Client: A glutamate sits on a helix of the target, Bis(5'-nucleosyl)-tetraphosphatase [asymmetrical] from Eumetazoa, facing arginines on a 69-residue minibinder.

The target sequence is: MGLVKAAGLILFRRPCTSSIVEFLLLQASYGEHHWSPPKGHVDPGEDDLTTALRETHEESGFDKESFTVLKDFKIQLNYQVKNKPKLVTYWLAELKDPKNKVTLSDEHQDFVWLPIAEAMQRSGYDDMQDALKKAHEYITRQS

The starting binder is: DDERERARYAAIARIIEPRLAILRELRDRAEGSSGMARALERIIFPLTLIYLELKRRINGGNRNANRPD

How do they meet?

Consultant: That residue is target Glu118, which pairs with the binder's first helix. The second helix lies across target Ile116, Ala117 and Met120, and the tail runs past target Asp126 and Tyr79 to Lys39. All structures and binding changes here are a computer model's estimates, not measurements.

Client: The first round mutates the binder with p.Glu41Trp/p.Arg63Lys. Glu41, on the second helix, touches target Ile20 near the like-charged Glu118. Tail residue Arg63 grazes target Tyr125 and Asp126. What happens?

Consultant: The pair is predicted to destabilize the complex. Trp41 rests against target Ile20 and Pro115, and Lys63 against target Asp127, but hydrogen bonds to target Ser19 and Gly124 disappear. Those losses may outweigh the relief of charge repulsion.

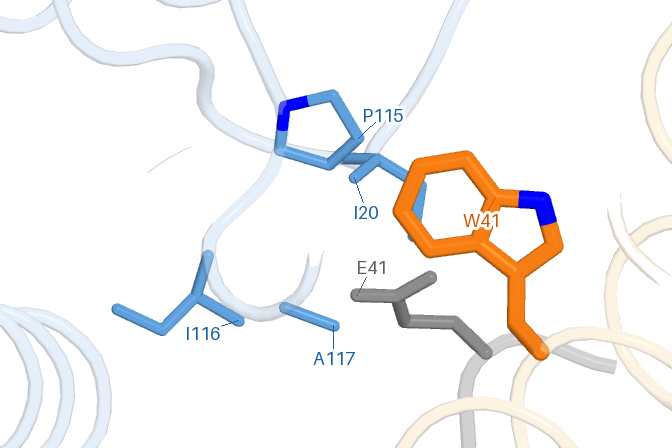
Binder p.Glu41Trp, old side chain gray and new orange, appears with target Ile20 and Pro115 in blue. Each close-up shows one of several predicted models, with close polar atoms joined by dashes; only those that persist from model to model count as bonds in the text.

Client: What about p.Arg38Leu/p.Phe45Tyr on the second helix? Arg38 hydrogen-bonds to target Ser19, and Phe45 leans on target Ile116.

Consultant: This is predicted to stabilize the complex and becomes the current lead. Tyr45 keeps the Ile116 contact, Leu38 skims the surface, and binder Asn66 gains hydrogen bonds to target Lys82 and Asn83. Those also appear in the first round, so the contacts leave the gain unexplained.

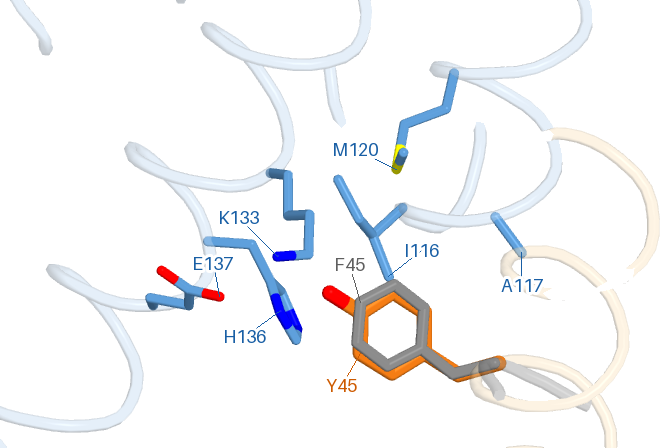
Binder p.Phe45Tyr is shown with target Ile116, Met120 and Lys133.

Client: Next is p.Gly32Ser/p.Tyr45Phe/p.Asn66Lys. Gly32, between the helices, brushes target Thr17, Tyr45 touches target Ile116, and Asn66 hydrogen-bonds along target Val81 to Asn83.

Consultant: The prediction is a less stable complex. Ser32 meets Thr17 and Phe45 keeps Ile116, but Lys66 gives up the asparagine's hydrogen bonds, plausibly loosening the tail.

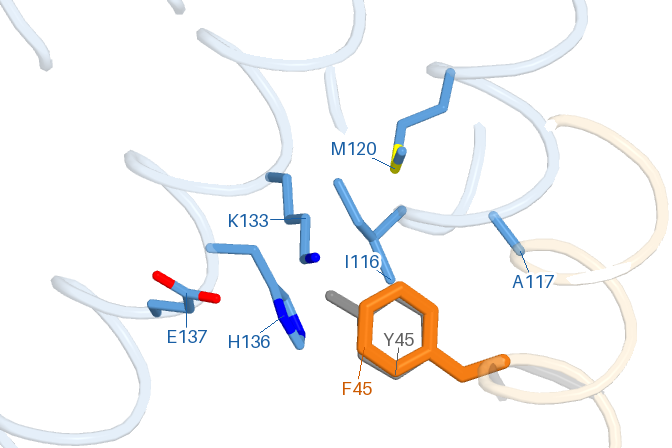
Binder p.Tyr45Phe is shown with target Ile116, His136 and Glu137.

Client: And p.Arg24Tyr/p.Glu31Gln/p.Arg67Met? First-helix Arg24 salt-bridges target Glu118 and hydrogen-bonds to Gln121. Loop residue Glu31 grazes target Thr17. In the tail, Arg67 lies against target Tyr79 and Tyr125 and pairs with Asp127.

Consultant: Together they are predicted to destabilize the complex. Gln31 changes little, and Tyr24 and Met67 keep their main neighbors, but neither can form a salt bridge. Packing probably cannot replace the charges.

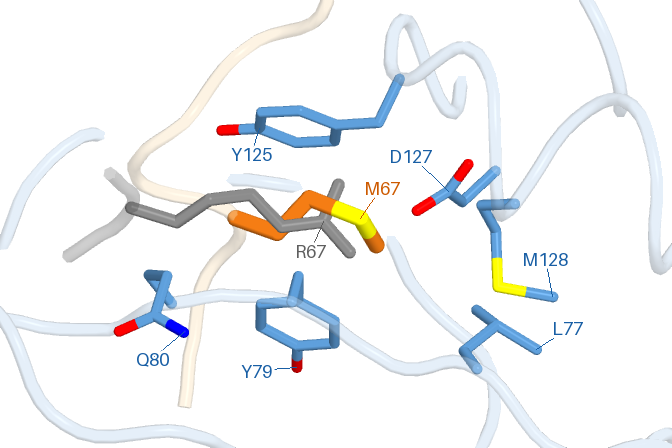
Binder p.Arg67Met appears with target Tyr79, Tyr125 and Asp127.

Client: How does p.Arg24Tyr/p.Arg27Asn/p.Tyr45Trp fare? Both arginines pair with target Glu118, Arg27 also touches target Ile20, and Tyr45 sits on target Ile116.

Consultant: It is predicted to destabilize the complex greatly. Trp45 reaches more of the target, but binder Leu49 loses target Met120, and the salt bridges to target Glu118 and Asp126 vanish. Lost charge pairing is a likely cause, perhaps with crowding by the larger ring.

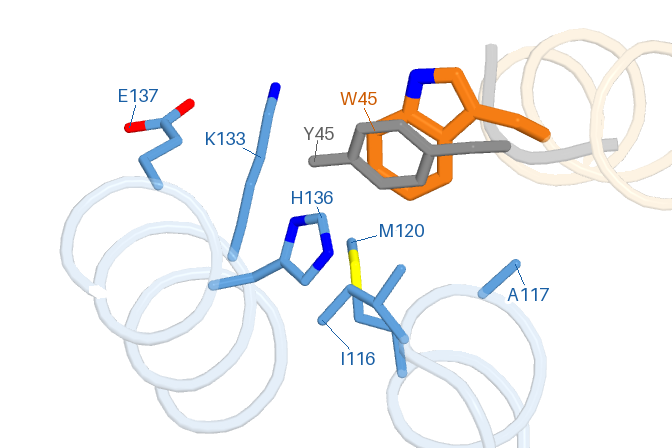
Binder p.Tyr45Trp appears with target Ile116, Ala117, Met120 and Lys133.

Client: Then comes p.Asn59Arg/p.Arg63Asn. Asn59, late in the second helix, has no lasting contact, while Arg63 in the current lead rests on target Asp126 and Asp127.

Consultant: These mutations are predicted to stabilize the complex, and both carry forward. Arg59 salt-bridges target Asp126, while Asn63 and its neighbor Asn64 hydrogen-bond to the target backbone between Gly124 and Asp127. This acidic stretch seems to suit a long cation alongside short amides that fit its backbone.

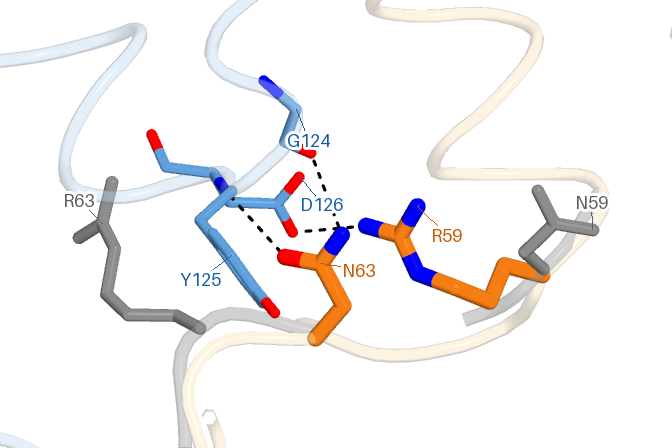
Binder p.Asn59Arg/p.Arg63Asn appears with target Gly124, Tyr125 and Asp126, the old binder overlaid on the new pose.

Client: What of p.Leu26Met/p.Thr48Val/p.Ile58Ala? Of these helical residues, only Thr48 steadily touches the target, at Ala117.

Consultant: Predicted stability is essentially unchanged, so the current lead stays. Val48 adds contact with target Gln121 while binder Leu52 loses it, possibly an even trade.

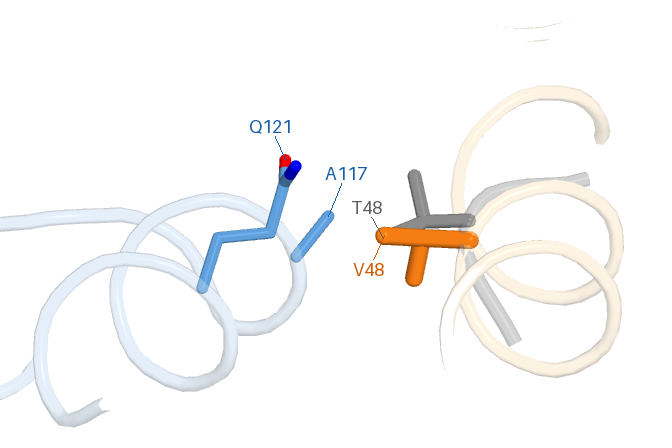
Binder p.Thr48Val is shown with target Ala117 and Gln121.

Client: Consider p.Arg27Ile/p.Tyr51Ile/p.Asp69Ile. Arg27 pairs with target Glu118, and second-helix Tyr51 grazes target Gln121. Terminal Asp69 hydrogen-bonds to target Tyr30 and His34 and salt-bridges Lys39.

Consultant: The set is expected to destabilize the complex. Ile27 loses touch with the target, Ile51 remains peripheral, and Ile69 merely rests against target Tyr30 and His34. Hydrocarbon side chains apparently serve the charged sites poorly.

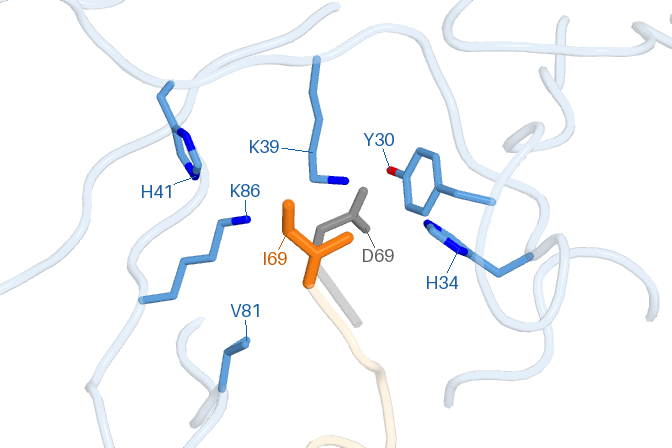
Binder p.Asp69Ile appears with target Tyr30, His34 and Lys39.

Client: And p.Glu41Ser/p.Arg42Gln/p.Thr48Val, along the second helix? Glu41 touches target Ile20, Arg42 has no steady partner, and Thr48 touches target Ala117.

Consultant: The complex is predicted to be about as stable as before, and nothing is kept. Ser41 removes the repulsion with target Glu118 but nearly loses Ile20, effects that may cancel. Val48 again takes over target Gln121.

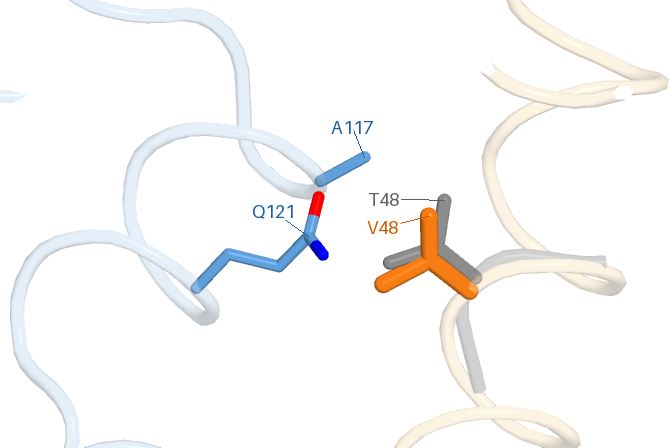
Target Ala117 and Gln121 are drawn beside binder p.Thr48Val.

Client: What follows from p.Arg24Asn/p.Ala65Leu? Arg24 engages target Glu118 and Gln121, and tail residue Ala65 brushes target Gln80.

Consultant: Destabilization is predicted. Leu65 finds nothing new, and Asn24 touches Glu118 without the salt bridge or the hydrogen bond to Gln121. The missing charge is the likelier cause.

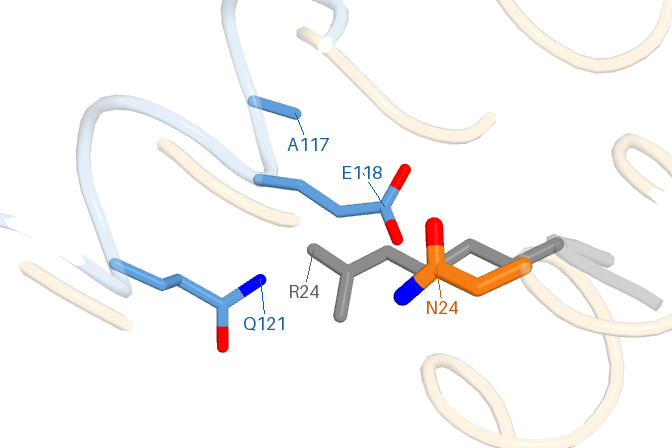
Binder p.Arg24Asn is shown with target Glu118 and Gln121.

Client: Now p.Arg24Pro/p.Leu52Lys. Arg24 has those same partners, and second-helix Leu52 nestles against target Met120, Gln121 and Gln129.

Consultant: This round is predicted to destabilize the complex severely. Lys52 gains salt bridges to target Asp126 and Asp130, but binder Arg56 loses its contacts nearby. Pro24 drops the Glu118 bridge and may distort its helix, so the blame cannot be apportioned.

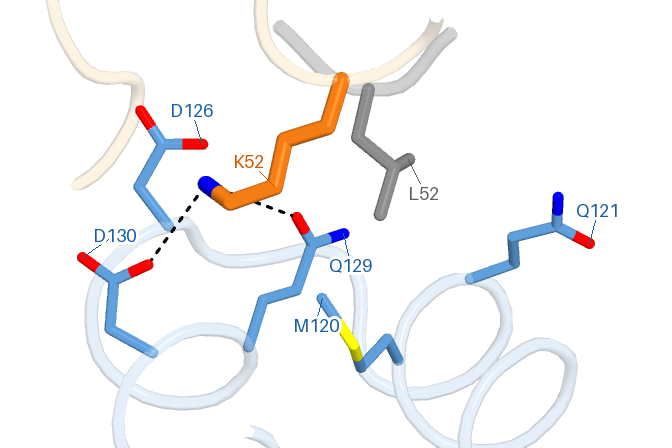
Binder p.Leu52Lys appears with target Met120, Asp126 and Asp130.

Client: How about p.Arg59Asn/p.Asn66Lys? Arg59 pairs with target Asp126, and Asn66 now shares a backbone hydrogen bond with target Gln80.

Consultant: The modelled complex is destabilized. Asn59 has no steady partner, and Lys66 only skims target Tyr125. Either lost interaction could be responsible.

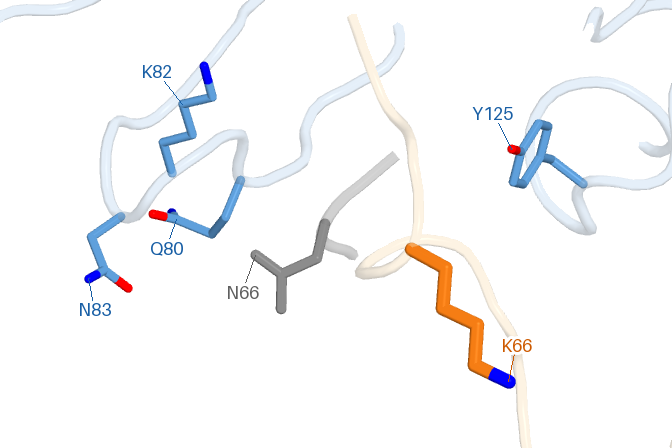
Binder p.Asn66Lys is shown with target Gln80, Asn83 and Tyr125.

Client: Next is p.Leu38Ala/p.Arg67Gly. Leu38 lightly touches target Ser19 and Ile20, while Arg67 engages target Tyr79, Tyr125 and Asp127.

Consultant: These are predicted to destabilize the complex. Ala38 sits much as leucine does, but Gly67 gives up the packing and salt bridge, and binder Asp69 loses target Tyr30 and His34. Glycine's flexibility may unsettle the tail's end.

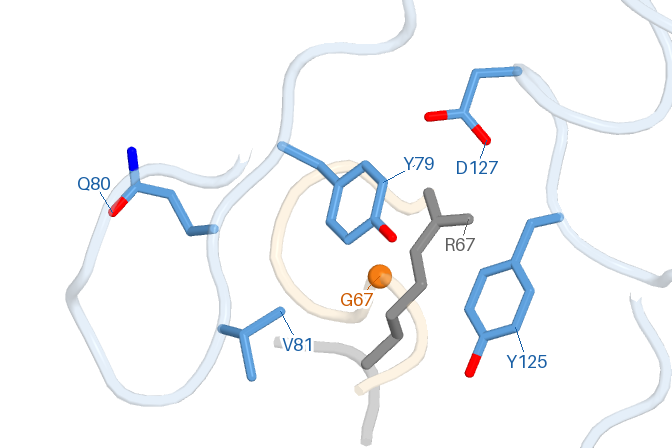
Binder p.Arg67Gly appears with target Tyr79, Tyr125 and Asp127.

Client: And p.Pro46Ala/p.Thr48Val/p.Ile50Val, in the second helix? Thr48 touches target Ala117, and the others lack steady contacts.

Consultant: The combination is predicted to stabilize the complex and becomes the current lead. Val48 meets target Ala117 and Gln121, and binder Gly32 gains a backbone hydrogen bond with target Ser19. Since Val48 also appears in neutral rounds, removing a helix-bending proline may matter, though no variant isolates it.

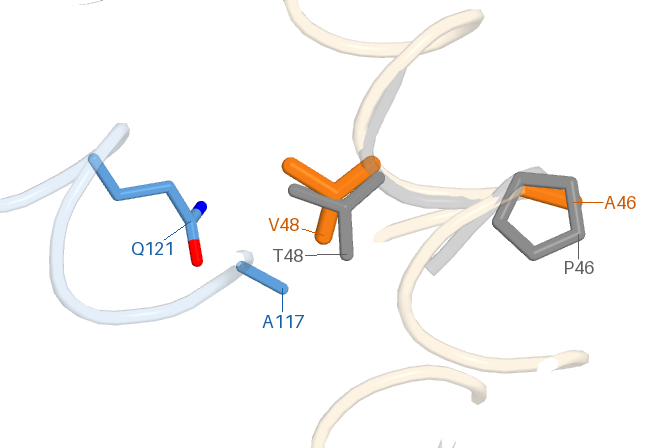
Binder p.Pro46Ala/p.Thr48Val is shown with target Ala117 and Gln121.

Client: What about p.Arg27Asp/p.Gly32Asn? Arg27 contacts target Ile20 and Glu118, and the Gly32 backbone bonds to target Ser18 and Ser19.

Consultant: A large destabilization is predicted. Asp27 puts negative charge beside Glu118, and Asn32 only grazes target Thr17. Repulsion and a dislodged loop may both contribute.

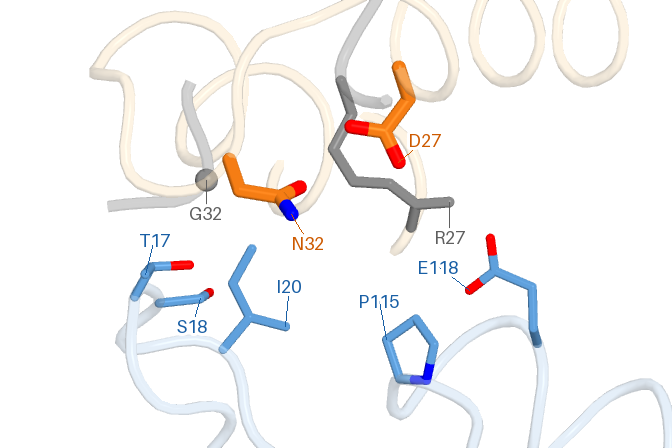
Binder p.Arg27Asp/p.Gly32Asn appears with target Thr17, Ile20 and Glu118.

Client: Then p.Ser34Pro/p.Arg67Pro. Loop residue Ser34 has no steady partner. Arg67 contacts target Tyr79, Tyr125 and Asp127, and its backbone bonds to target Gln80.

Consultant: The prolines are predicted to destabilize the complex. Pro67 keeps the tyrosines but lacks both charge and a backbone NH, which probably costs the polar contacts. Pro34 brushes target Ser19, while binder Gly32 loses its hydrogen bonds.

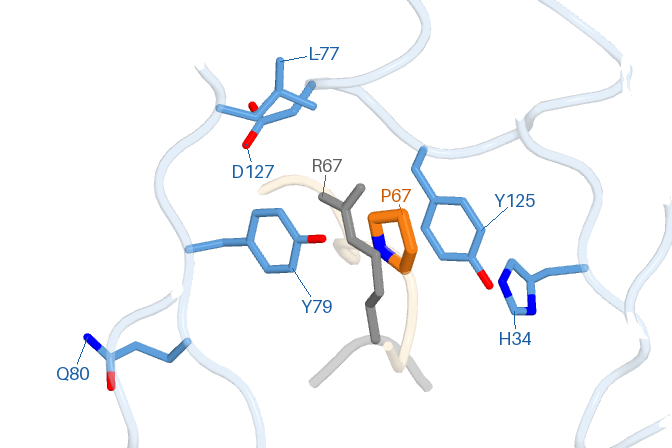
Binder p.Arg67Pro is shown with target Tyr79, Gln80, Tyr125 and Asp127.

Client: How does p.Arg24Tyr/p.Leu49Phe fare? Arg24 engages target Glu118 and Gln121, and second-helix Leu49 lies against target Met120 and Lys133.

Consultant: It is predicted to destabilize the complex sharply. Tyr24 keeps the Gln121 hydrogen bond but loses the salt bridge, Phe49 loses Met120, and the binder's Gly32 bonds disappear. A poorly fitting ring may compound the lost charge.

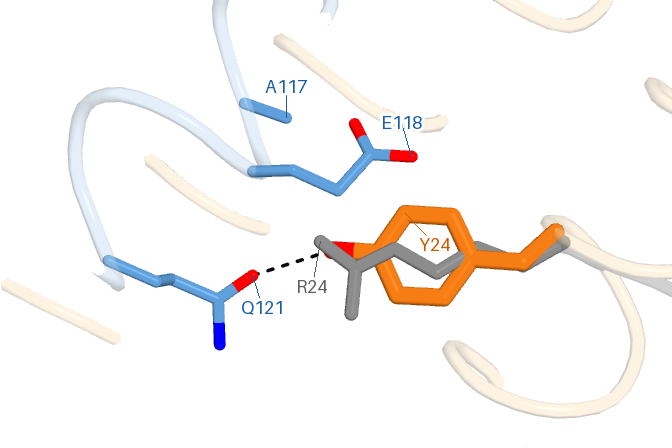
Binder p.Arg24Tyr appears with target Ala117, Glu118 and Gln121.

Client: Which design comes out best?

Consultant: The one carrying p.Arg38Leu/p.Phe45Tyr/p.Pro46Ala/p.Thr48Val/p.Ile50Val/p.Asn59Arg/p.Arg63Asn. Its interface is modelled confidently, and its complex is predicted to be far more stable than the starting one.

Its sequence is: DDERERARYAAIARIIEPRLAILRELRDRAEGSSGMALALERIIYALVLVYLELKRRIRGGNNNANRPD

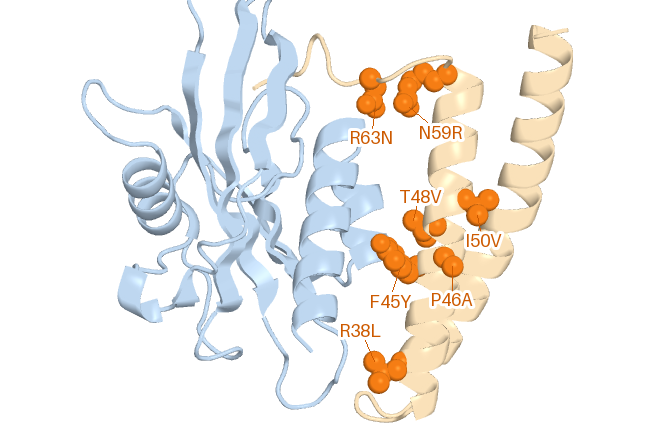
The whole final complex shows the target in pale blue and the binder in pale orange, with changed side chains as orange spheres.

Client: So what does this target want from a binder?

Consultant: The predictions favor matched charges: binder Arg24 and Arg27 at target Glu118, Arg59 at target Asp126, Arg67 at target Asp127 beside the tyrosines, and Asp69 at target Lys39. Across target Ile116 to Gln121, they favor a largely hydrophobic face of binder Tyr45, Val48, Leu49 and Leu52. Binder Gly32, Asn63, Asn64 and Asn66 supply hydrogen bonds to the target backbone.

They disfavor designs that remove or reverse those charges, put larger rings at binder positions 45 or 49, or place lysine at 52 or 66. Because the mutations come in groups, each single-position preference remains an inference.